# A nanobody against a bacterial DUF3846 domain-containing protein

Target, a DUF3846 domain-containing protein: MAETKVKAIVKEPGKEAEIKEVIIKLESLQKIVKGMIEIIPFPDIEGLDIILNEEGKLINLDPNILIPEYNDLAVGPIIVLGFDEDKGDHRSLSEEEIKKVKEYIKKNDAREFKGKIEDFLGVDFHIL

Starting nanobody, numbered sequentially along the chain: EVQLVESGGGLVQAGGSLRLSCVASGILRRGNTLAWYRQPPGNERDWVATITSRSIRYADSVKGRFTVSRDNAKNTLYLQMNSLEPEDTATYYCWDYNREIWGQGTLVTVSS

Co-folded model of the target and the binder:
Amino acid sequence: MAETKVKAIVKEPGKEAEIKEVIIKLESLQKIVKGMIEIIPFPDIEGLDIILNEEGKLINLDPNILIPEYNDLAVGPIIVLGFDEDKGDHRSLSEEEIKKVKEYIKKNDAREFKGKIEDFLGVDFHIL
Amino acid sequence: EVQLVESGGGLVQAGGSLRLSCVASGILRRGNTLAWYRQPPGNERDWVATITSRSIRYADSVKGRFTVSRDNAKNTLYLQMNSLEPEDTATYYCWDYNREIWGQGTLVTVSS
Repeated sequence: MAETKVKAIVKEPGKEAEIKEVIIKLESLQKIVKGMIEIIPFPDIEGLDIILNEEGKLINLDPNILIPEYNDLAVGPIIVLGFDEDKGDHRSLSEEEIKKVKEYIKKNDAREFKGKIEDFLGVDFHIL
Repeated sequence: EVQLVESGGGLVQAGGSLRLSCVASGILRRGNTLAWYRQPPGNERDWVATITSRSIRYADSVKGRFTVSRDNAKNTLYLQMNSLEPEDTATYYCWDYNREIWGQGTLVTVSS
């Protein structure tokens, strides 16, 4: 079976965001995020998704990216890619989208925060 | 061996409504991403809507007429279809992104 590859950003805790070709297949996605996947929309940029570990907080994966728009913290490796609203499939990021995502990641990288993430936001995060 | 089973399809007149169900044989977690697709007779499968833990997206052709919801306690995904048009005639499928499984489909026929 032909495998669909898309240009995505992979961001691991403590590392810089990398542009990678990612195979859109459950097993491949699970290897990158180190577990069962969850898909959430990328905040404030239309047509983008974040794929992350559904159980990451339960298994104490490392803090990665703060998501203030959701009052949430992404933990463990994440994948950012496009969503094609015509076909309902994931797609490659455009060069403009890559630039915007890298800017967001730089601003919200967990490495940029002192102490506990709760102190930064002043609220409790829910595990799930 | 998780399975998805769609139901609620049938014959309905244009302007009518139907509610489709997709029941999973296993637990639907809040983090599951689920979708509805449809395959019109003689055509390829088209995306209808996707529900994530934080959002619902709809294809332009159904926006405002169709509503997706889920009941995780019943392991069920729903599609409420209002203001049906003959162009909505299709076999409707549910899809689980987290398991890469399709349901078997339920036929909706909209007569003029």

The structures and effects described here are a structural model's predictions, plausible but never checked by measurement.

## CDR1 and the target's E54

The first candidate carried R29M in the nanobody's CDR1, where the arginine packed on the target's M36 and formed a salt bridge with its E54. The mutation was predicted to diminish binding sharply, so the starting design remained the current lead. No reliable pose emerged. Methionine is long and flexible but uncharged, which suggests that the charge mattered.

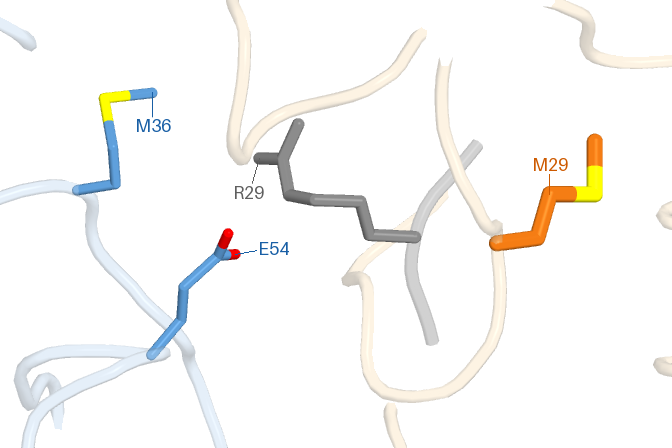
R29M beside M36 and E54, with the old side chain gray, the new one orange and target residues blue. These views use one predicted model apiece and draw its polar contacts as dashes; the description keeps to bonds found in a majority of the models.

R29A+S53F replaced the same arginine along with a CDR2 serine that hydrogen-bonded to the target's E38. A large drop in binding was predicted, again without a dependable pose. Neither new side chain can make its predecessor's polar interaction, so either could have been responsible.

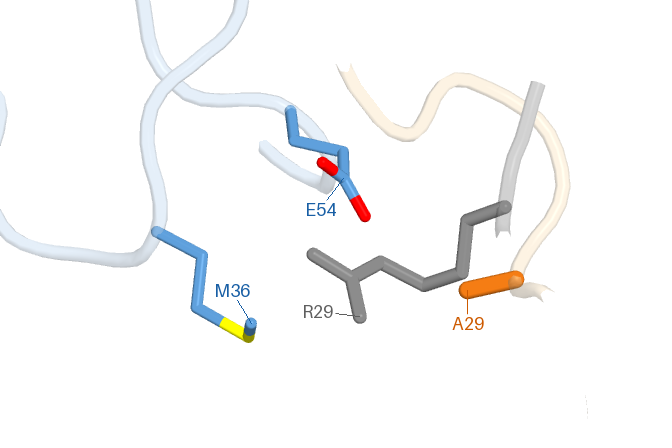
R29A with the target's M36 and E54.

## CDR2 and the target's D49, F83 and E85

Next came S55G+R57Y. The nanobody's S55 rested on the target's P41, while R57 formed salt bridges with D49 and E85, hydrogen-bonded to the L48 backbone and packed on F83. The pair was predicted to diminish binding. The nanobody shifted: G55 made no lasting contact, and Y57 lay against the target's F83 and E85. Losing the salt bridges was a plausible cause.

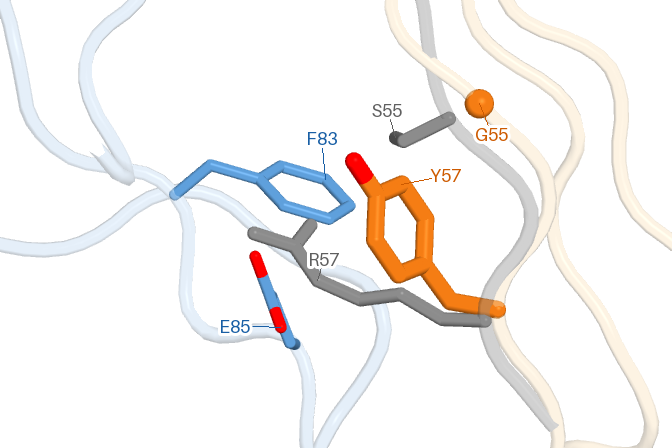
S55G+R57Y near the target's F83 and E85, with the old binder laid onto the new pose.

R57Y+Y97I combined that tyrosine with a change in CDR3, where Y97 packed on the target's I39 and hydrogen-bonded to its G88 backbone. Predicted binding fell steeply. The model could not place this candidate with confidence, and the two mutations' effects could not be separated.

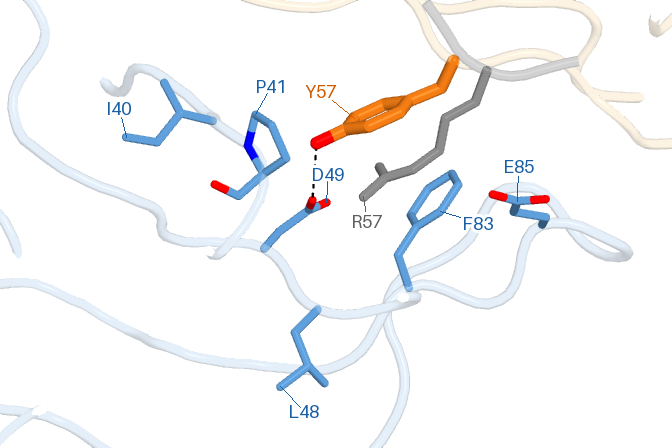
R57Y among target residues including L48, D49, F83 and E85.

In T33A+R57N, a CDR1 threonine that touched the target's I39 was replaced together with R57. This was predicted to diminish binding greatly, and the pose was uncertain. Asparagine can donate hydrogen bonds, but it is short and neutral, probably a poor match for the acidic partners of R57.

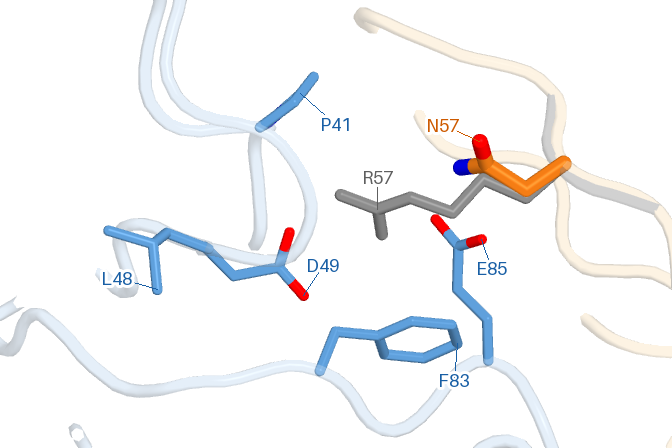
R57N laid onto the earlier pose, near the target's D49, F83 and E85.

R57W alone exchanged the arginine that reached the target's D49, F83 and E85 for tryptophan. The model predicted much weaker binding and offered no trustworthy pose. A large ring might in principle pack on F83, but it cannot offset the negative charges nearby.

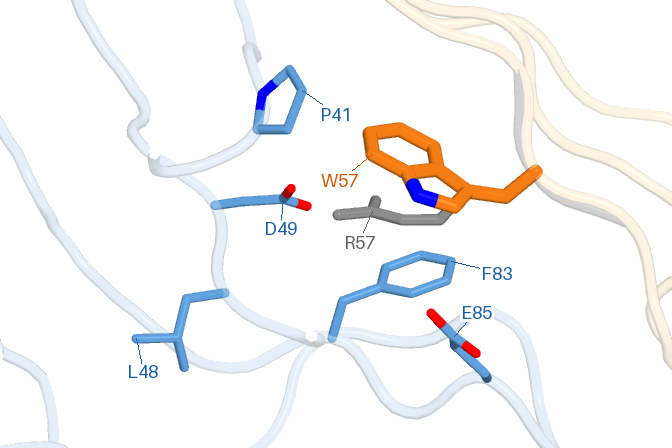
R57W laid onto the earlier pose, beside the target's D49, F83 and E85.

R57K+E100R put lysine at the same site and reversed the charge of CDR3's E100, which packed on the target's L26 and hydrogen-bonded to its backbone. Binding was predicted to diminish severely. No pose was well supported, so keeping a positive charge at position 57 was not enough in this combination.

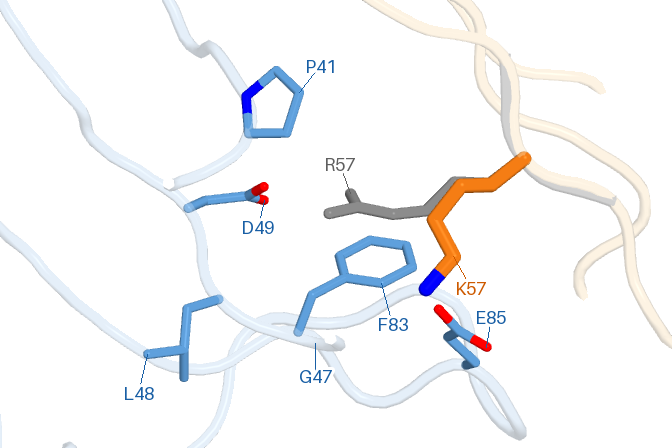
R57K laid onto the earlier pose, with the target's L48, D49, F83 and E85.

R57Y then appeared by itself, replacing the arginine paired with the target's D49 and E85. It too brought a large predicted loss, with no settled pose. The tyrosine was therefore harmful on its own, probably because it is neutral. Why it had cost less alongside S55G was unclear.

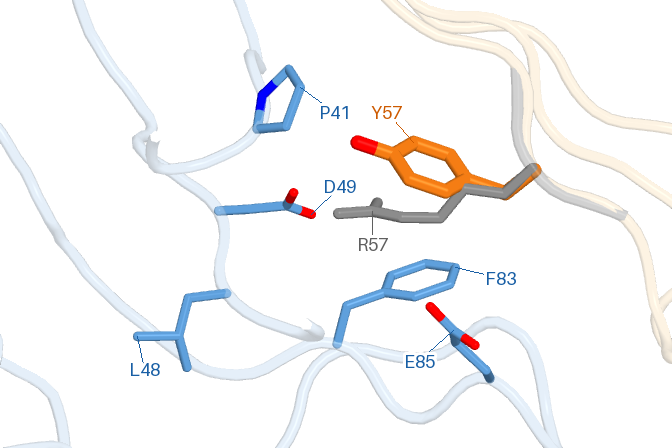
R57Y laid onto the earlier pose, next to the target's D49, F83 and E85.

## The loops facing the target's I37, E54 and D49

N98T altered a CDR3 asparagine that hydrogen-bonded to the backbone of the target's I37. The mutation was predicted to diminish binding. Threonine still touched I37 but made no hydrogen bond, suggesting that its shorter side chain could not put a polar group in the right place.

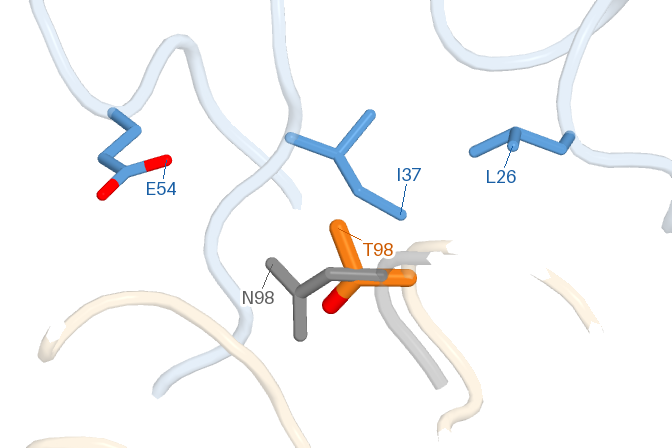
N98T with the target's L26, I37 and E54.

With R29V, the CDR1 arginine that met the target's M36 and E54 became a small, branched residue. Weaker binding was predicted, though the loss was milder than with methionine. The pose was again unreliable. Every replacement at this position had removed the charge, consistent with a useful salt bridge to E54.

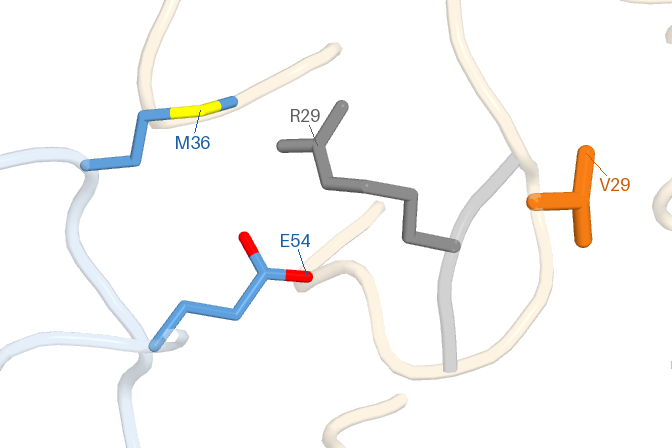
R29V laid onto the earlier pose, beside the target's M36 and E54.

R57F+R99Y replaced the CDR2 arginine at the acidic patch and a CDR3 arginine that only grazed the target's L26. Together they were predicted to diminish binding heavily. No convincing pose was found. The result matched those of the other aromatic residues at position 57, although R99Y may have contributed.

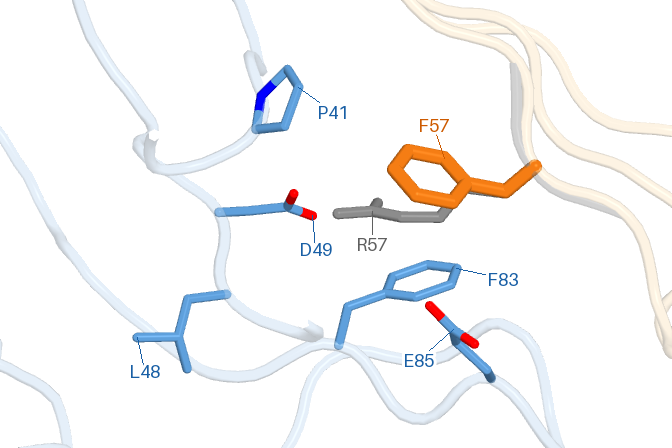
R57F laid onto the earlier pose, near the target's D49, F83 and E85.

R57K on its own changed the group that met the target's L48, D49, F83 and E85 while preserving its charge. Predicted binding declined, but less than with R57W or R57Y alone. Lysine kept only the salt bridge to D49 and sat close to the nanobody's similarly charged R54. Arginine's broad, flat guanidinium group probably served several partners in a way that lysine's amine could not.

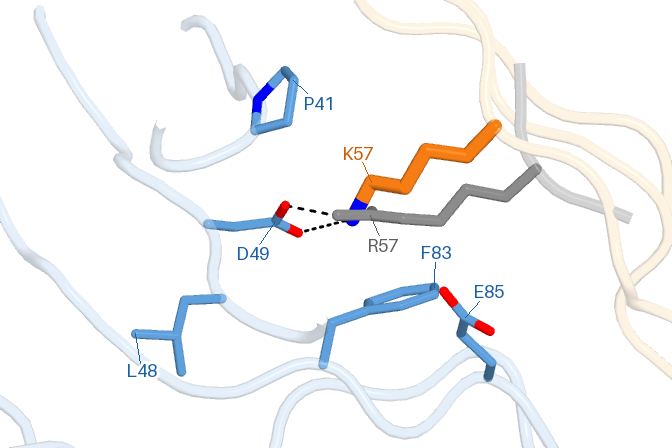
R57K with the target's L48, D49, F83 and E85.

## Along the target strand from I37 to P41

L28I+R54F changed a CDR1 leucine with no consistent target contact and the nanobody's R54, which packed on the target's I40, P41 and Y70 and formed a salt bridge with D72. The prediction was for greatly diminished binding, with the pose left in doubt. Loss of the charge facing D72 was a likely factor, though L28I could also have disturbed its loop.

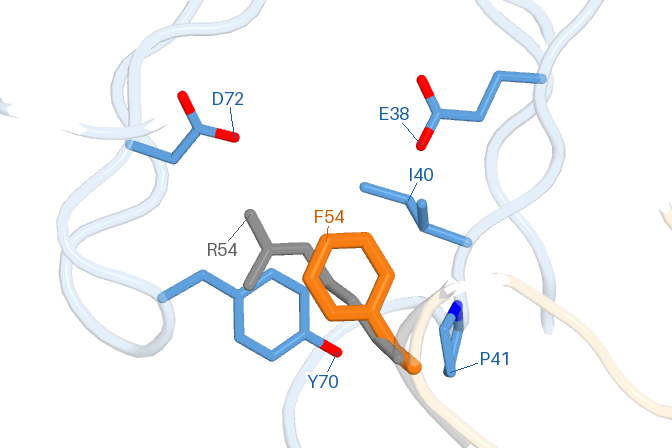
R54F among the target's I40, P41, Y70 and D72.

R30D+S55G reversed the charge of a CDR1 residue with no regular target contact and removed the serine side chain lying on the target's P41. This candidate was predicted to boost binding and became the current lead. Neither new residue touched the target steadily. Elsewhere, the nanobody's T52 packed on P41, T33 hydrogen-bonded to the I39 backbone and N98 to the target's E54, while R57 lost its bond to L48. The loops may have settled more favorably, but neither mutation could be credited separately.

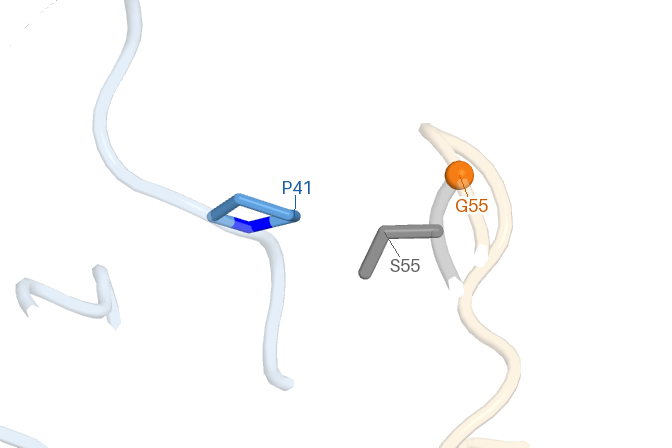
S55G beside the target's P41.

Y97L, made on this new lead, replaced the CDR3 tyrosine resting on the target's I39. It was predicted to diminish binding and was dropped. Leucine packed on both I37 and I39, but the nanobody's T33 lost its packing on I39, T52 left P41, and Y37 lost its hydrogen bond to the target's G88. Other contacts formed, so the cause was uncertain; the larger ring may have supported its neighbors better.

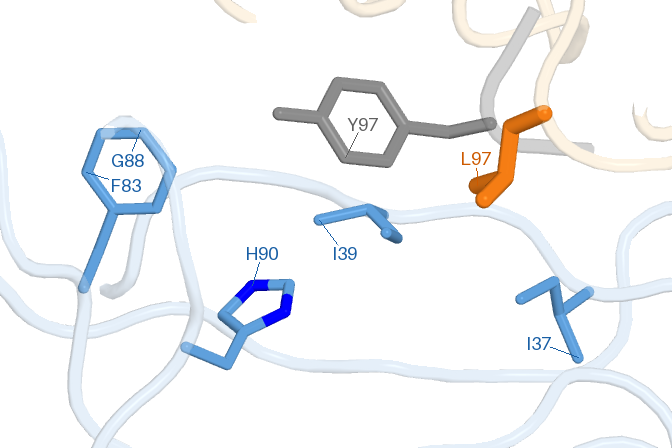
Y97L with the target's I37, I39, F83 and G88.

R54K changed the CDR2 arginine that, in the current lead, packed on the target's I40 and Y70 and paired with D72. A boost in binding was predicted, and the mutation was carried forward. Lysine kept those interactions, and the nanobody's Y37 gained packing on the target's G88. The contacts did little to explain the gain, but a long, positive side chain apparently sufficed here.

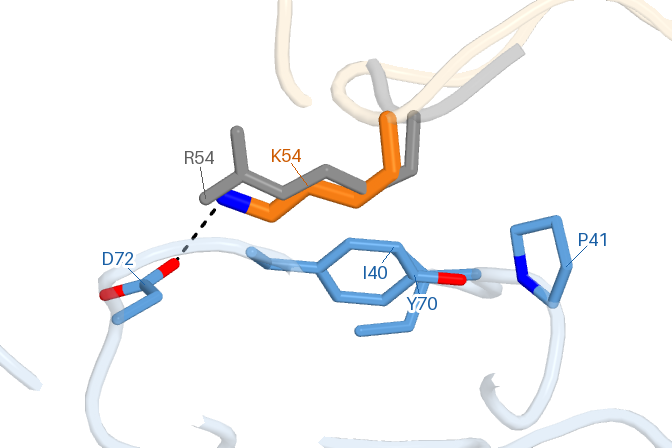
R54K with the target's I40, P41, Y70 and D72.

S53G removed the nanobody hydroxyl that hydrogen-bonded to the target's E38. Binding was predicted to diminish sharply, leaving the lead unchanged. Glycine made no persistent contact. The lost bond probably mattered, as it may have with S53F, and glycine could also have loosened CDR2.

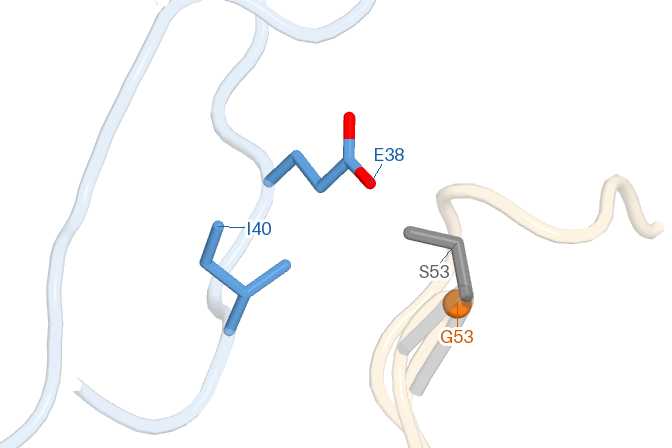
S53G beside the target's E38 and I40.

T52I replaced a CDR2 threonine that packed on the target's I40 and P41. The model predicted that it would boost binding, making this candidate the current lead. Isoleucine also reached I39, and the neighboring S53 gained packing on E38 and a backbone-to-backbone hydrogen bond with I39. The nanobody's T33 lost its bond to I39, and Y37 its contacts with the target's G88. A larger, nonpolar side chain probably suited this hydrophobic stretch well enough to outweigh those losses.

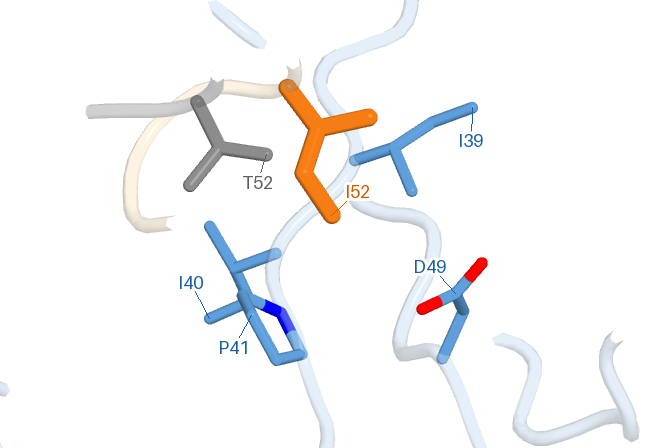
T52I with the target's I39, I40, P41 and D49.

## The interface as a whole

The best design carried R30D+T52I+R54K+S55G. It had a confidently modelled interface and was predicted to bind far better than the starting nanobody.

Final sequence: EVQLVESGGGLVQAGGSLRLSCVASGILRDGNTLAWYRQPPGNERDWVATIISKGIRYADSVKGRFTVSRDNAKNTLYLQMNSLEPEDTATYYCWDYNREIWGQGTLVTVSS

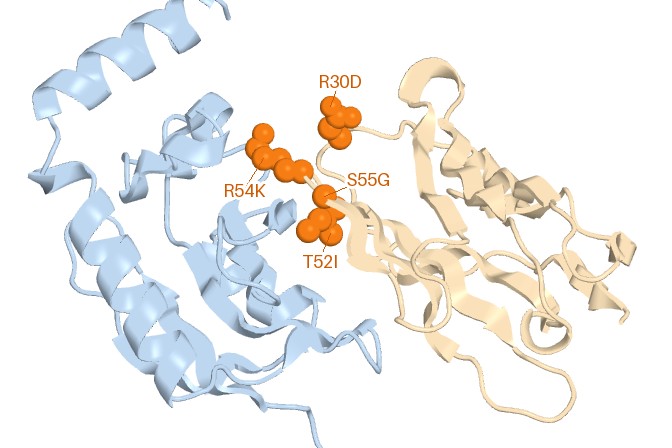
The final complex, with the target pale blue, the binder pale orange and side chains that differ from the start as orange spheres.

The predictions favor a binder that covers the target's I37 to P41 strand with nonpolar side chains and well-placed hydrogen bonds. On the nanobody, that means isoleucine at 52 against the target's I39, I40 and P41, tyrosine at 97 over I37 and I39, serine at 53 for E38, and asparagine at 98 for the I37 backbone.

Around this strand, they favor positive charge: arginine at binder position 57 for the target's D49 and E85, arginine at 29 for its E54, and lysine at 54, which packed on I40 and Y70, although its salt bridge to D72 was absent from the final model. In the framework, W47 lay on the target's F83, E85, K87 and G88, and K63 paired with E85, though neither was varied. D30 and G55 were favored as a pair.

The changes to avoid, on these predictions, are neutral residues at 29, aromatic residues or even lysine at 57, loss of the hydrogen-bonding side chains at 53 and 98, and a smaller aliphatic residue at 97.